Q: The target is a glutaredoxin family protein from Actinomycetota, possibly one domain of it, and the binder is an 80-residue minibinder.

Target: MSHRCGDRRRPAAFGNGQSEQGSPAPVSRGDVALSARVILIGKPGCHLCDVAREVVETVCAQTDNEWIELSLNDDPRLAARYADQVPVVLVDGAVHDVFRVNPQRLRAALA

Starting design: SIVEEIMRRLEEIMRSGDVEAFRRIFEKMGNDAAEFERMYREGPEGAREYAEERAREYSEEDLRSMARFLRRELEAMRNQ

This is the structural model for those sequences.
């Protein structure tokens, strides 16, 4: 199963071809997660994470980019690596912003 | 205090003389170019003001996380 680079899928919502089956889109499940340029890593009950999510959602919609969110609670490896930095925004696999997301900097990185 | 620790870490990063590393670290915390220029111009007083502003905005847990983040960044700079 997969999720670490965003392999965890919402049911069948990704890709040009939608699968009606219960599993996420077949091949495109991994493809969409691998093509999502922006990953937000957060934790429950985190006010800064809620603020960051709003920024990420807005900027990604404006720039036509996909994004996914991962939680420290769902993966101990994320907790070990990022617990002192959440919220963390990754762009193209690299840490872009921690604690706060600057919308102009994120927009520029996605351009 | 945690505020003083944050101030001290920022000052240590500024004193490294690596302006590009300082810019990268500071902007990574979600700050913009204007905030960086102010911090750089004001030096230690800028670091103090920044830490105090975050203390009004961040929870104690978040401030501790920030202090640990800065410590790790400073250690990484020293090992290069």
């Amino acid at each position: 199963m997969s999720h670490r680079c965003g392999d965890r899928r919402r049911p069948a919502a990704f890709g040009n071809g939608q699968s009606e089956q219960g599993s996420p889109a077949p091949v495109s499940r991994g493809d969409v997660a691998l093509s999502a340029r922006v990953i937000l890593i957060g934790k429950p009950g985190c006010h800064l994470c809620d603020v960051a999510r709003e920024v990420v959602e807005t900027v990604c919609a404006q720039t036509d980019n996909e994004w996914i969110e991962l939680s420290l609670n769902d993966d101990p490896r994320l907790a070990a690596r990022y617990a002192d930095q959440v919220p963390v925004v990754l762009v193209d696999g690299a840490v872009h912003d921690v604690f706060r997301v600057n919308p102009q900097r994120l927009r520029a990185a996605l351009a | 205090s945690i505020v003083e620790e944050i101030m001290r870490r920022l000052e240590e990063i500024m004193r490294s003389g690596d302006v590009e590393a300082f810019r990268r670290i500071f902007e990574k915390m979600g700050n913009d170019a204007a905030e960086f220029e102010r911090m750089y111009r004001e030096g230690p007083e800028g670091a103090r003001e920044y830490a105090e502003e975050r203390a009004r905005e961040y929870s104690e847990e978040d401030l501790r996380s920030m202090a640990r983040f800065l410590r790790r960044e400073l250690e990484a700079m020293r090992n290069q």

How does the binder sit?

A: All structures and outcomes here are computed predictions, with no binding measured. Binder helix 2 lies against a target strand, where K28 makes a backbone hydrogen bond with the target's V98. Binder residues M29, Y58, M66 and F69 gather around the target's F99. Salt bridges flank this patch, linking binder E27 to target R105, E57 to R100, E61 to K43, and R68 and R72 to D84.

Q: Taking that as the running best, what does mutating the binder with G30→E + R72→E do?

A: It brings a large predicted loss, with no reliable pose. Loop residue G30 sits close to the target's D97, and R72 on helix 5 pairs with the target's D84. Either new glutamate could be repelled by an aspartate, but their effects cannot be separated.

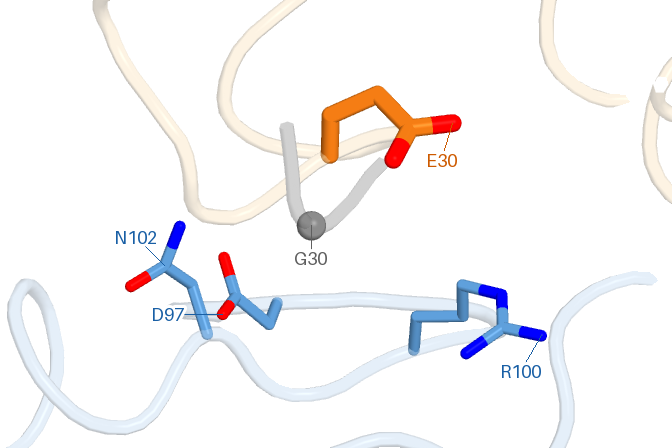
G30→E overlaid on the earlier pose near target D97, R100 and N102, with the old side chain gray, the new one orange and target residues blue. Each close-up shows one of several predicted models, with close polar atoms joined by dashes; some don't hold up in repeat predictions, and the text doesn't count them.

Q: What about R72→D alone?

A: Computed binding goes down, and the binder's placement becomes uncertain. An acid now stands where arginine paired with the target's D84, so repulsion between like charges is a likely cause.

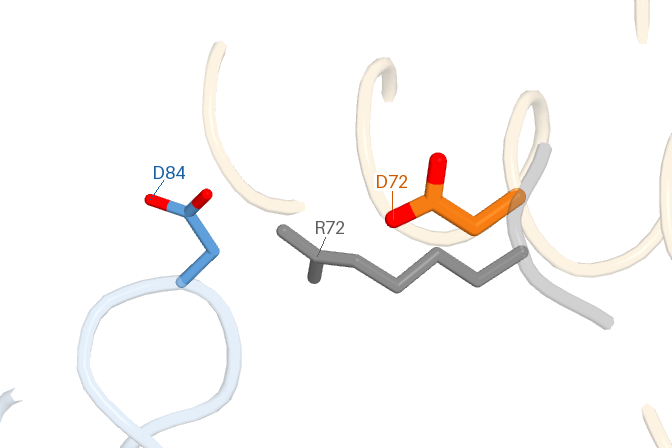
R72→D beside target D84.

Q: And E27→D + E57→A + R72→L?

A: The combination is predicted to destabilize the complex severely, leaving no dependable pose. The original residues form salt bridges with the target's R105, R100 and D84, respectively. Aspartate shortens the first side chain, while alanine and leucine remove the other charges. Any of these could contribute.

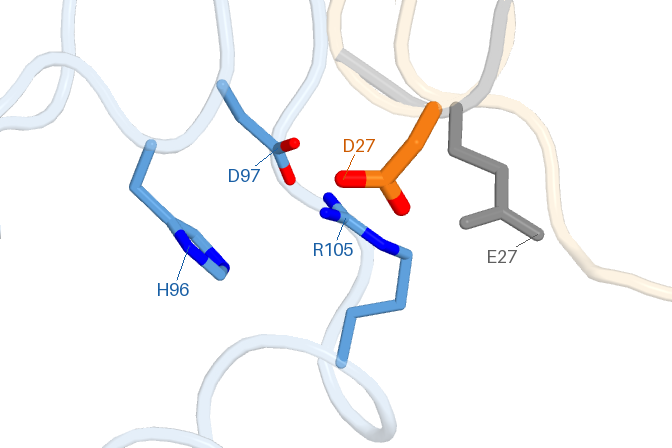
E27→D overlaid on the earlier pose near target H96, D97 and R105.

Q: How does D62→S fare?

A: Computed binding is essentially unchanged, so the starting design stays. D62 on helix 5 rests against the target's L48, whereas serine only grazes L48 and F99. That packing seems to contribute little.

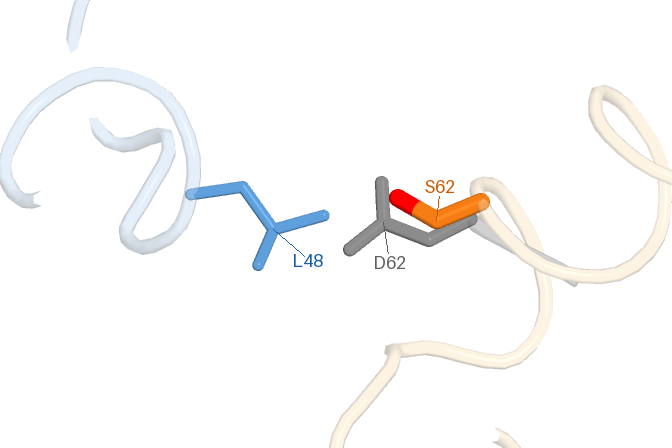
D62→S beside target L48.

Q: What happens with Y58→L?

A: It is predicted to diminish binding, and the pose is no longer well defined. From the loop before helix 5, Y58 lies against the target's L48, F99 and R100. Leucine is hydrophobic, but its short, branched shape may suit that space poorly.

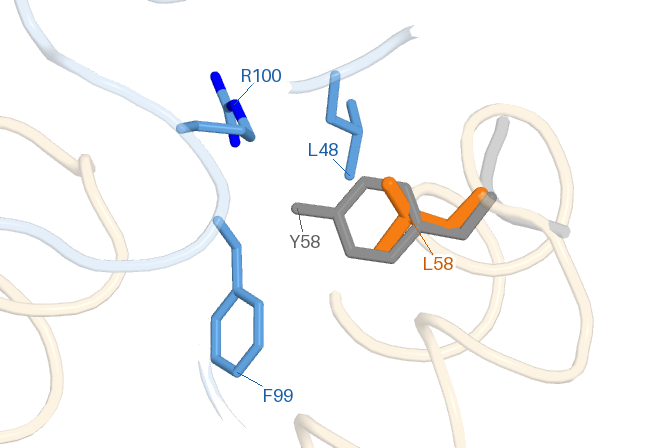
Y58→L with target L48, F99 and R100.

Q: What comes of Y50→W + F69→Y?

A: A large predicted gain makes this the running best. Position 50 on helix 4 has no lasting target contact with either residue. Y69 on helix 5 meets the target's Q85, V98 and F99, just as phenylalanine does. Its hydroxyl might suit the polar edge of that patch, but the contacts do not explain the gain or show which mutation supplies it.

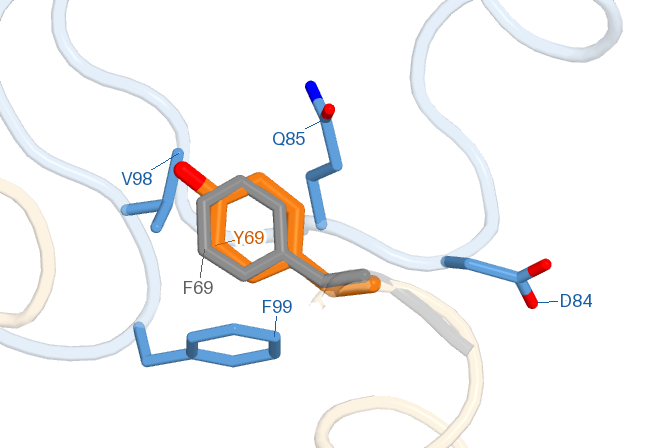
F69→Y with target D84, Q85, V98 and F99.

Q: With those carried forward, what does E61→M do?

A: Computed binding drops sharply, and no convincing pose remains. E61 on helix 5 forms a salt bridge with the target's K43. Methionine offers that lysine no opposite charge, which may account for some of the loss.

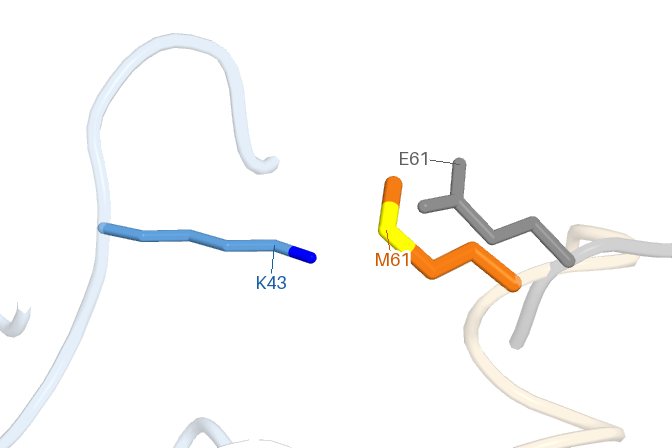
E61→M overlaid on the earlier pose near target K43.

Q: How about M66→Y + Y69→L?

A: The pair gives a large predicted loss and an unreliable pose. Both original helix 5 residues touch the target's F99, and Y69 also covers Q85 and V98. A rigid ring at 66 could crowd the patch, while leucine at 69 could leave it underfilled.

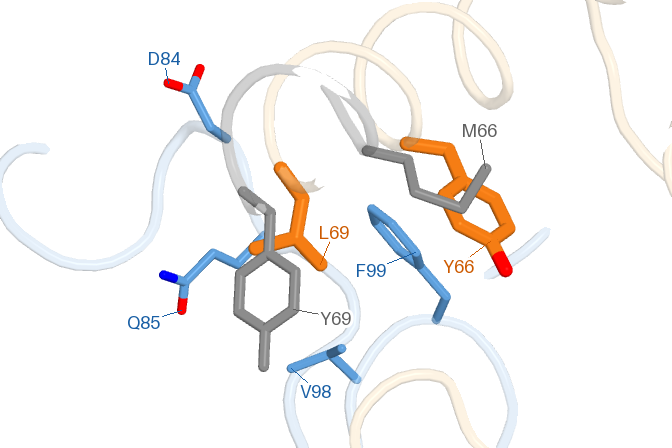
Y69→L and M66→Y with target D84, Q85, V98 and F99.

Q: And K28→N + M66→Y?

A: This too is predicted to destabilize the complex greatly, with no settled pose. K28 bonds to the target's V98 through its backbone, which asparagine could also do. Suspicion therefore falls on tyrosine replacing the flexible M66 against the target's F99, although that mutation is not isolated.

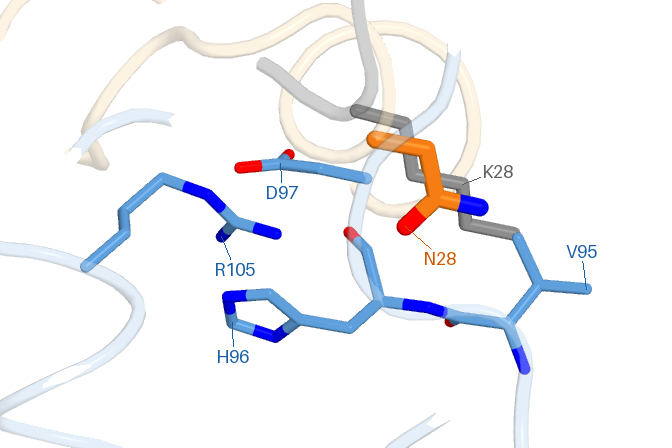
K28→N with target V95, H96, D97 and R105.

Q: What does K28→R do?

A: It is predicted to boost binding and joins the running best. Arginine keeps the backbone bond to the target's V98 and adds packing against V95, D97 and V98. The binder's E27 also regains a salt bridge with the target's R105. The benefit may come from how this whole stretch settles against the strand, as much as from arginine's own contacts.

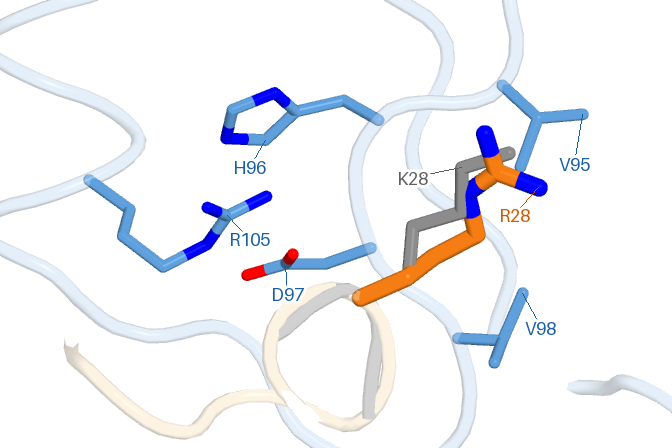
K28→R with target V95, H96, D97, V98 and R105.

Q: On that background, how does Y58→R fare?

A: Computed binding falls steeply, and the binder has no clear placement. In the running best, Y58 leans on the target's L48 and F99. Arginine probably fares badly because it brings a positive charge to a hydrophobic patch near the target's R100.

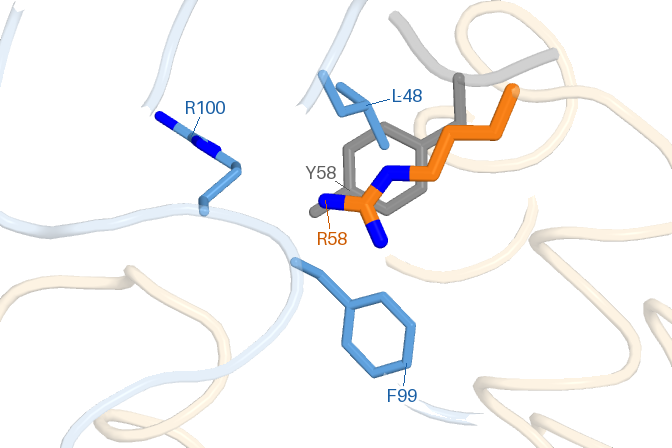
Y58→R with target L48, F99 and R100.

Q: What about E11→L + Y58→M + E73→Q?

A: The result is a predicted gain, and all three mutations enter the running best. Positions 11 on helix 1 and 73 on helix 5 make no sustained target contact before or after. M58 keeps the contact with the target's L48 but gives up F99. The binder's R54 now packs against the target's R100, while E27 loses its salt bridge. Unbranched methionine may fit where leucine does not, but the credit belongs to the set.

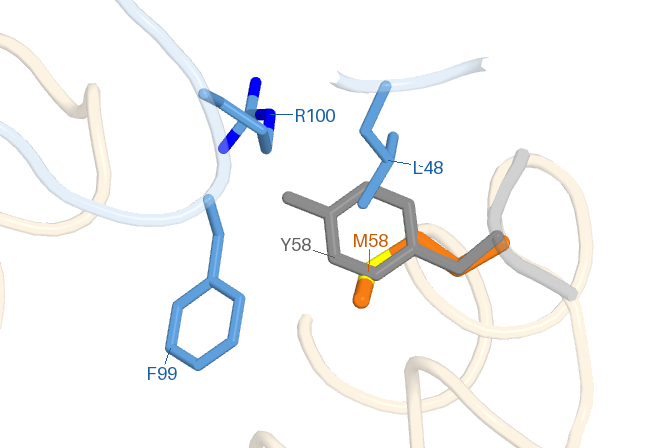
Y58→M with target L48, F99 and R100.

Q: What does E27→D do by itself?

A: It is predicted to diminish binding greatly. D27 still touches the target's R105 but loses the backbone hydrogen bond to it. Nearby, binder G30 and N31 lose hydrogen bonds to the target's N102 and R100. New contacts from binder R54 and M58 to R100 do not compensate. Since the charge is unchanged, glutamate's extra length appears to help position this segment.

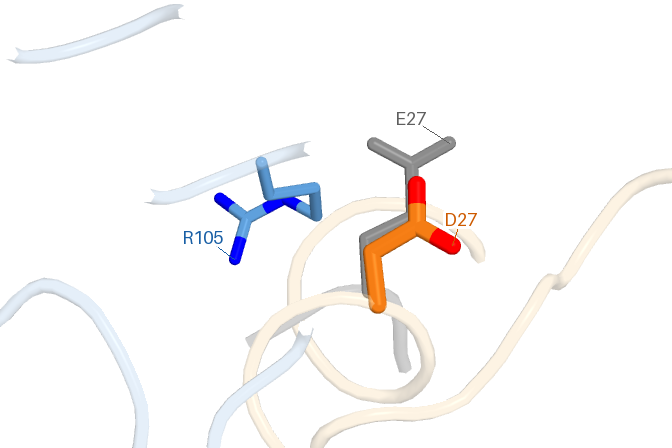
E27→D beside target R105.

Q: And M29→F + S65→T?

A: Computed binding goes down a long way, leaving the pose in doubt. M29 on helix 2 nestles against the target's F99 and makes a backbone hydrogen bond to R100. S65 on helix 5 touches the target's D84. Both replacements add bulk, and threonine is less comfortable in a helix, so either could disturb the fit.

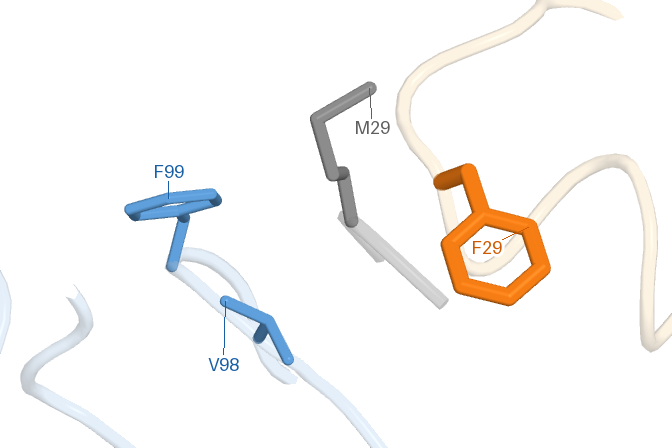
M29→F with target V98 and F99.

Q: What follows from R54→I + R72→Y?

A: Predicted binding holds about level, and the running best stays. Isoleucine on helix 4 keeps the packing against the target's R100 without placing a like charge beside it. Y72 gives up the salt bridge and only brushes the target's D84. A benefit and a cost may cancel, or both may be small. Either way, that bridge is dispensable in this combination.

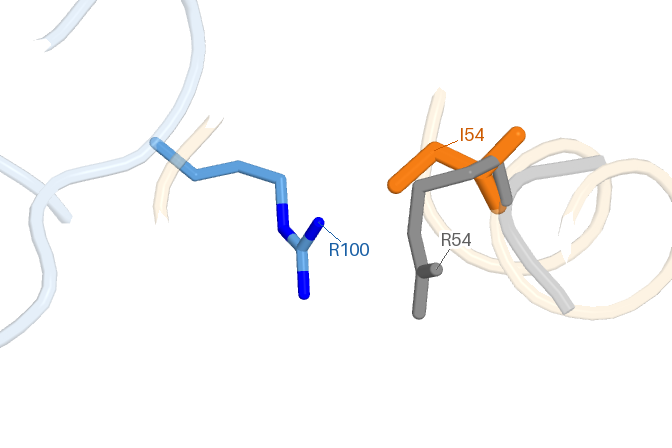
R54→I beside target R100.

Q: How does R28→N fare?

A: There is no appreciable change in computed binding, so R28 is retained. Asparagine loses the packing on the target's V95 and D97 but keeps the backbone bond to V98, and binder G30 gains a backbone hydrogen bond to D97. Backbone pairing thus seems more important than a long side chain. This also strengthens the suspicion of M66→Y in the earlier pair, though the background differs.

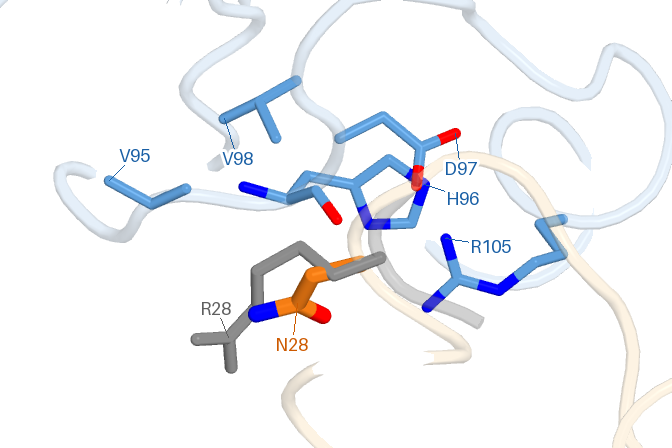
R28→N with target V95, H96, D97, V98 and R105.

Q: What about E61→F + M66→F + R72→K?

A: A large predicted loss results, with no trustworthy pose. E61 by now only skims the target's K43, M66 lies against F99, and R72 pairs with D84. Lysine preserves the charge at 72, so losing the acid at 61 or crowding position 66 seems likelier to blame, without proof for either.

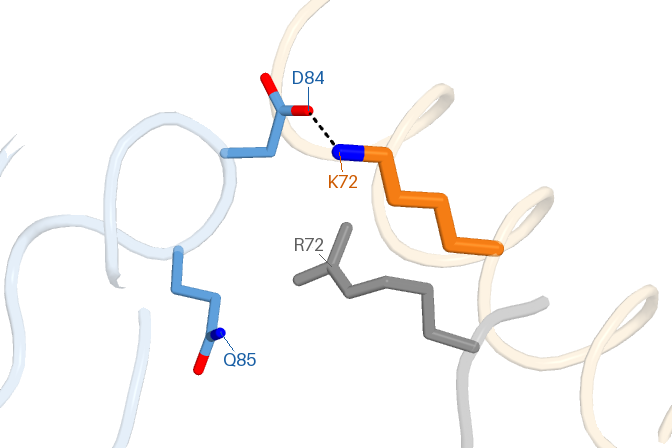
R72→K with target D84 and Q85.

Q: And M29→R + E57→N?

A: Together they are predicted to destabilize the complex strongly, and the placement is again uncertain. Arginine puts a charge where M29 meets the target's hydrophobic F99, and asparagine removes helix 4's salt bridge with the target's R100. Both are plausible costs.

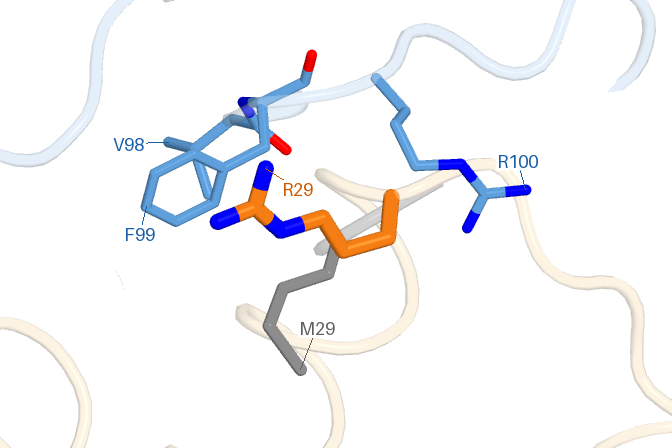
M29→R overlaid on the earlier pose near target V98, F99 and R100.

Q: Which design comes out best overall?

A: It is the one carrying E11→L + K28→R + Y50→W + Y58→M + F69→Y + E73→Q. It shows a large predicted gain over the start and has a well-defined modelled interface.

Final design: SIVEEIMRRLLEIMRSGDVEAFRRIFERMGNDAAEFERMYREGPEGAREWAEERAREMSEEDLRSMARYLRRQLEAMRNQ

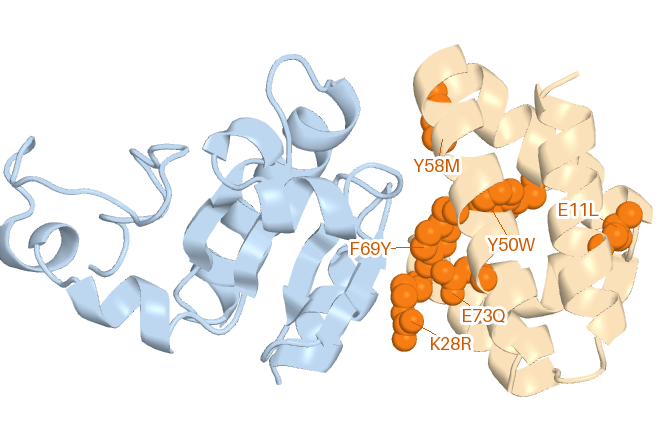
The whole final complex, with the target pale blue, the binder pale orange and side chains that differ from the start as orange spheres.

Q: What does this target want from a binder?

A: The predictions favor uncharged, well-fitting side chains around the target's F99 and L48: methionine at binder positions 29 and 66, an aromatic ring at 69, and methionine or tyrosine at 58. Bulkier residues at 29 or 66 appear only in losing combinations. The favored Y69 and M58 arrive alongside mutations away from the interface, so their individual contributions are unknown.

Along the target stretch from V98 to R105, the predictions favor hydrogen bonds from binder residues 27 to 31, mostly through the backbone. Position 27 needs the length of glutamate, while 28 accepts arginine or asparagine. At the rim, the favored design keeps binder E57 facing the target's R100, E61 near K43, and R68 and R72 facing D84. Position 62 tolerates serine, and 54 and 72 can change together.

The clearest things to avoid, by these predictions, are aspartate at binder position 27 or 72, leucine or arginine at 58, and methionine in place of E61.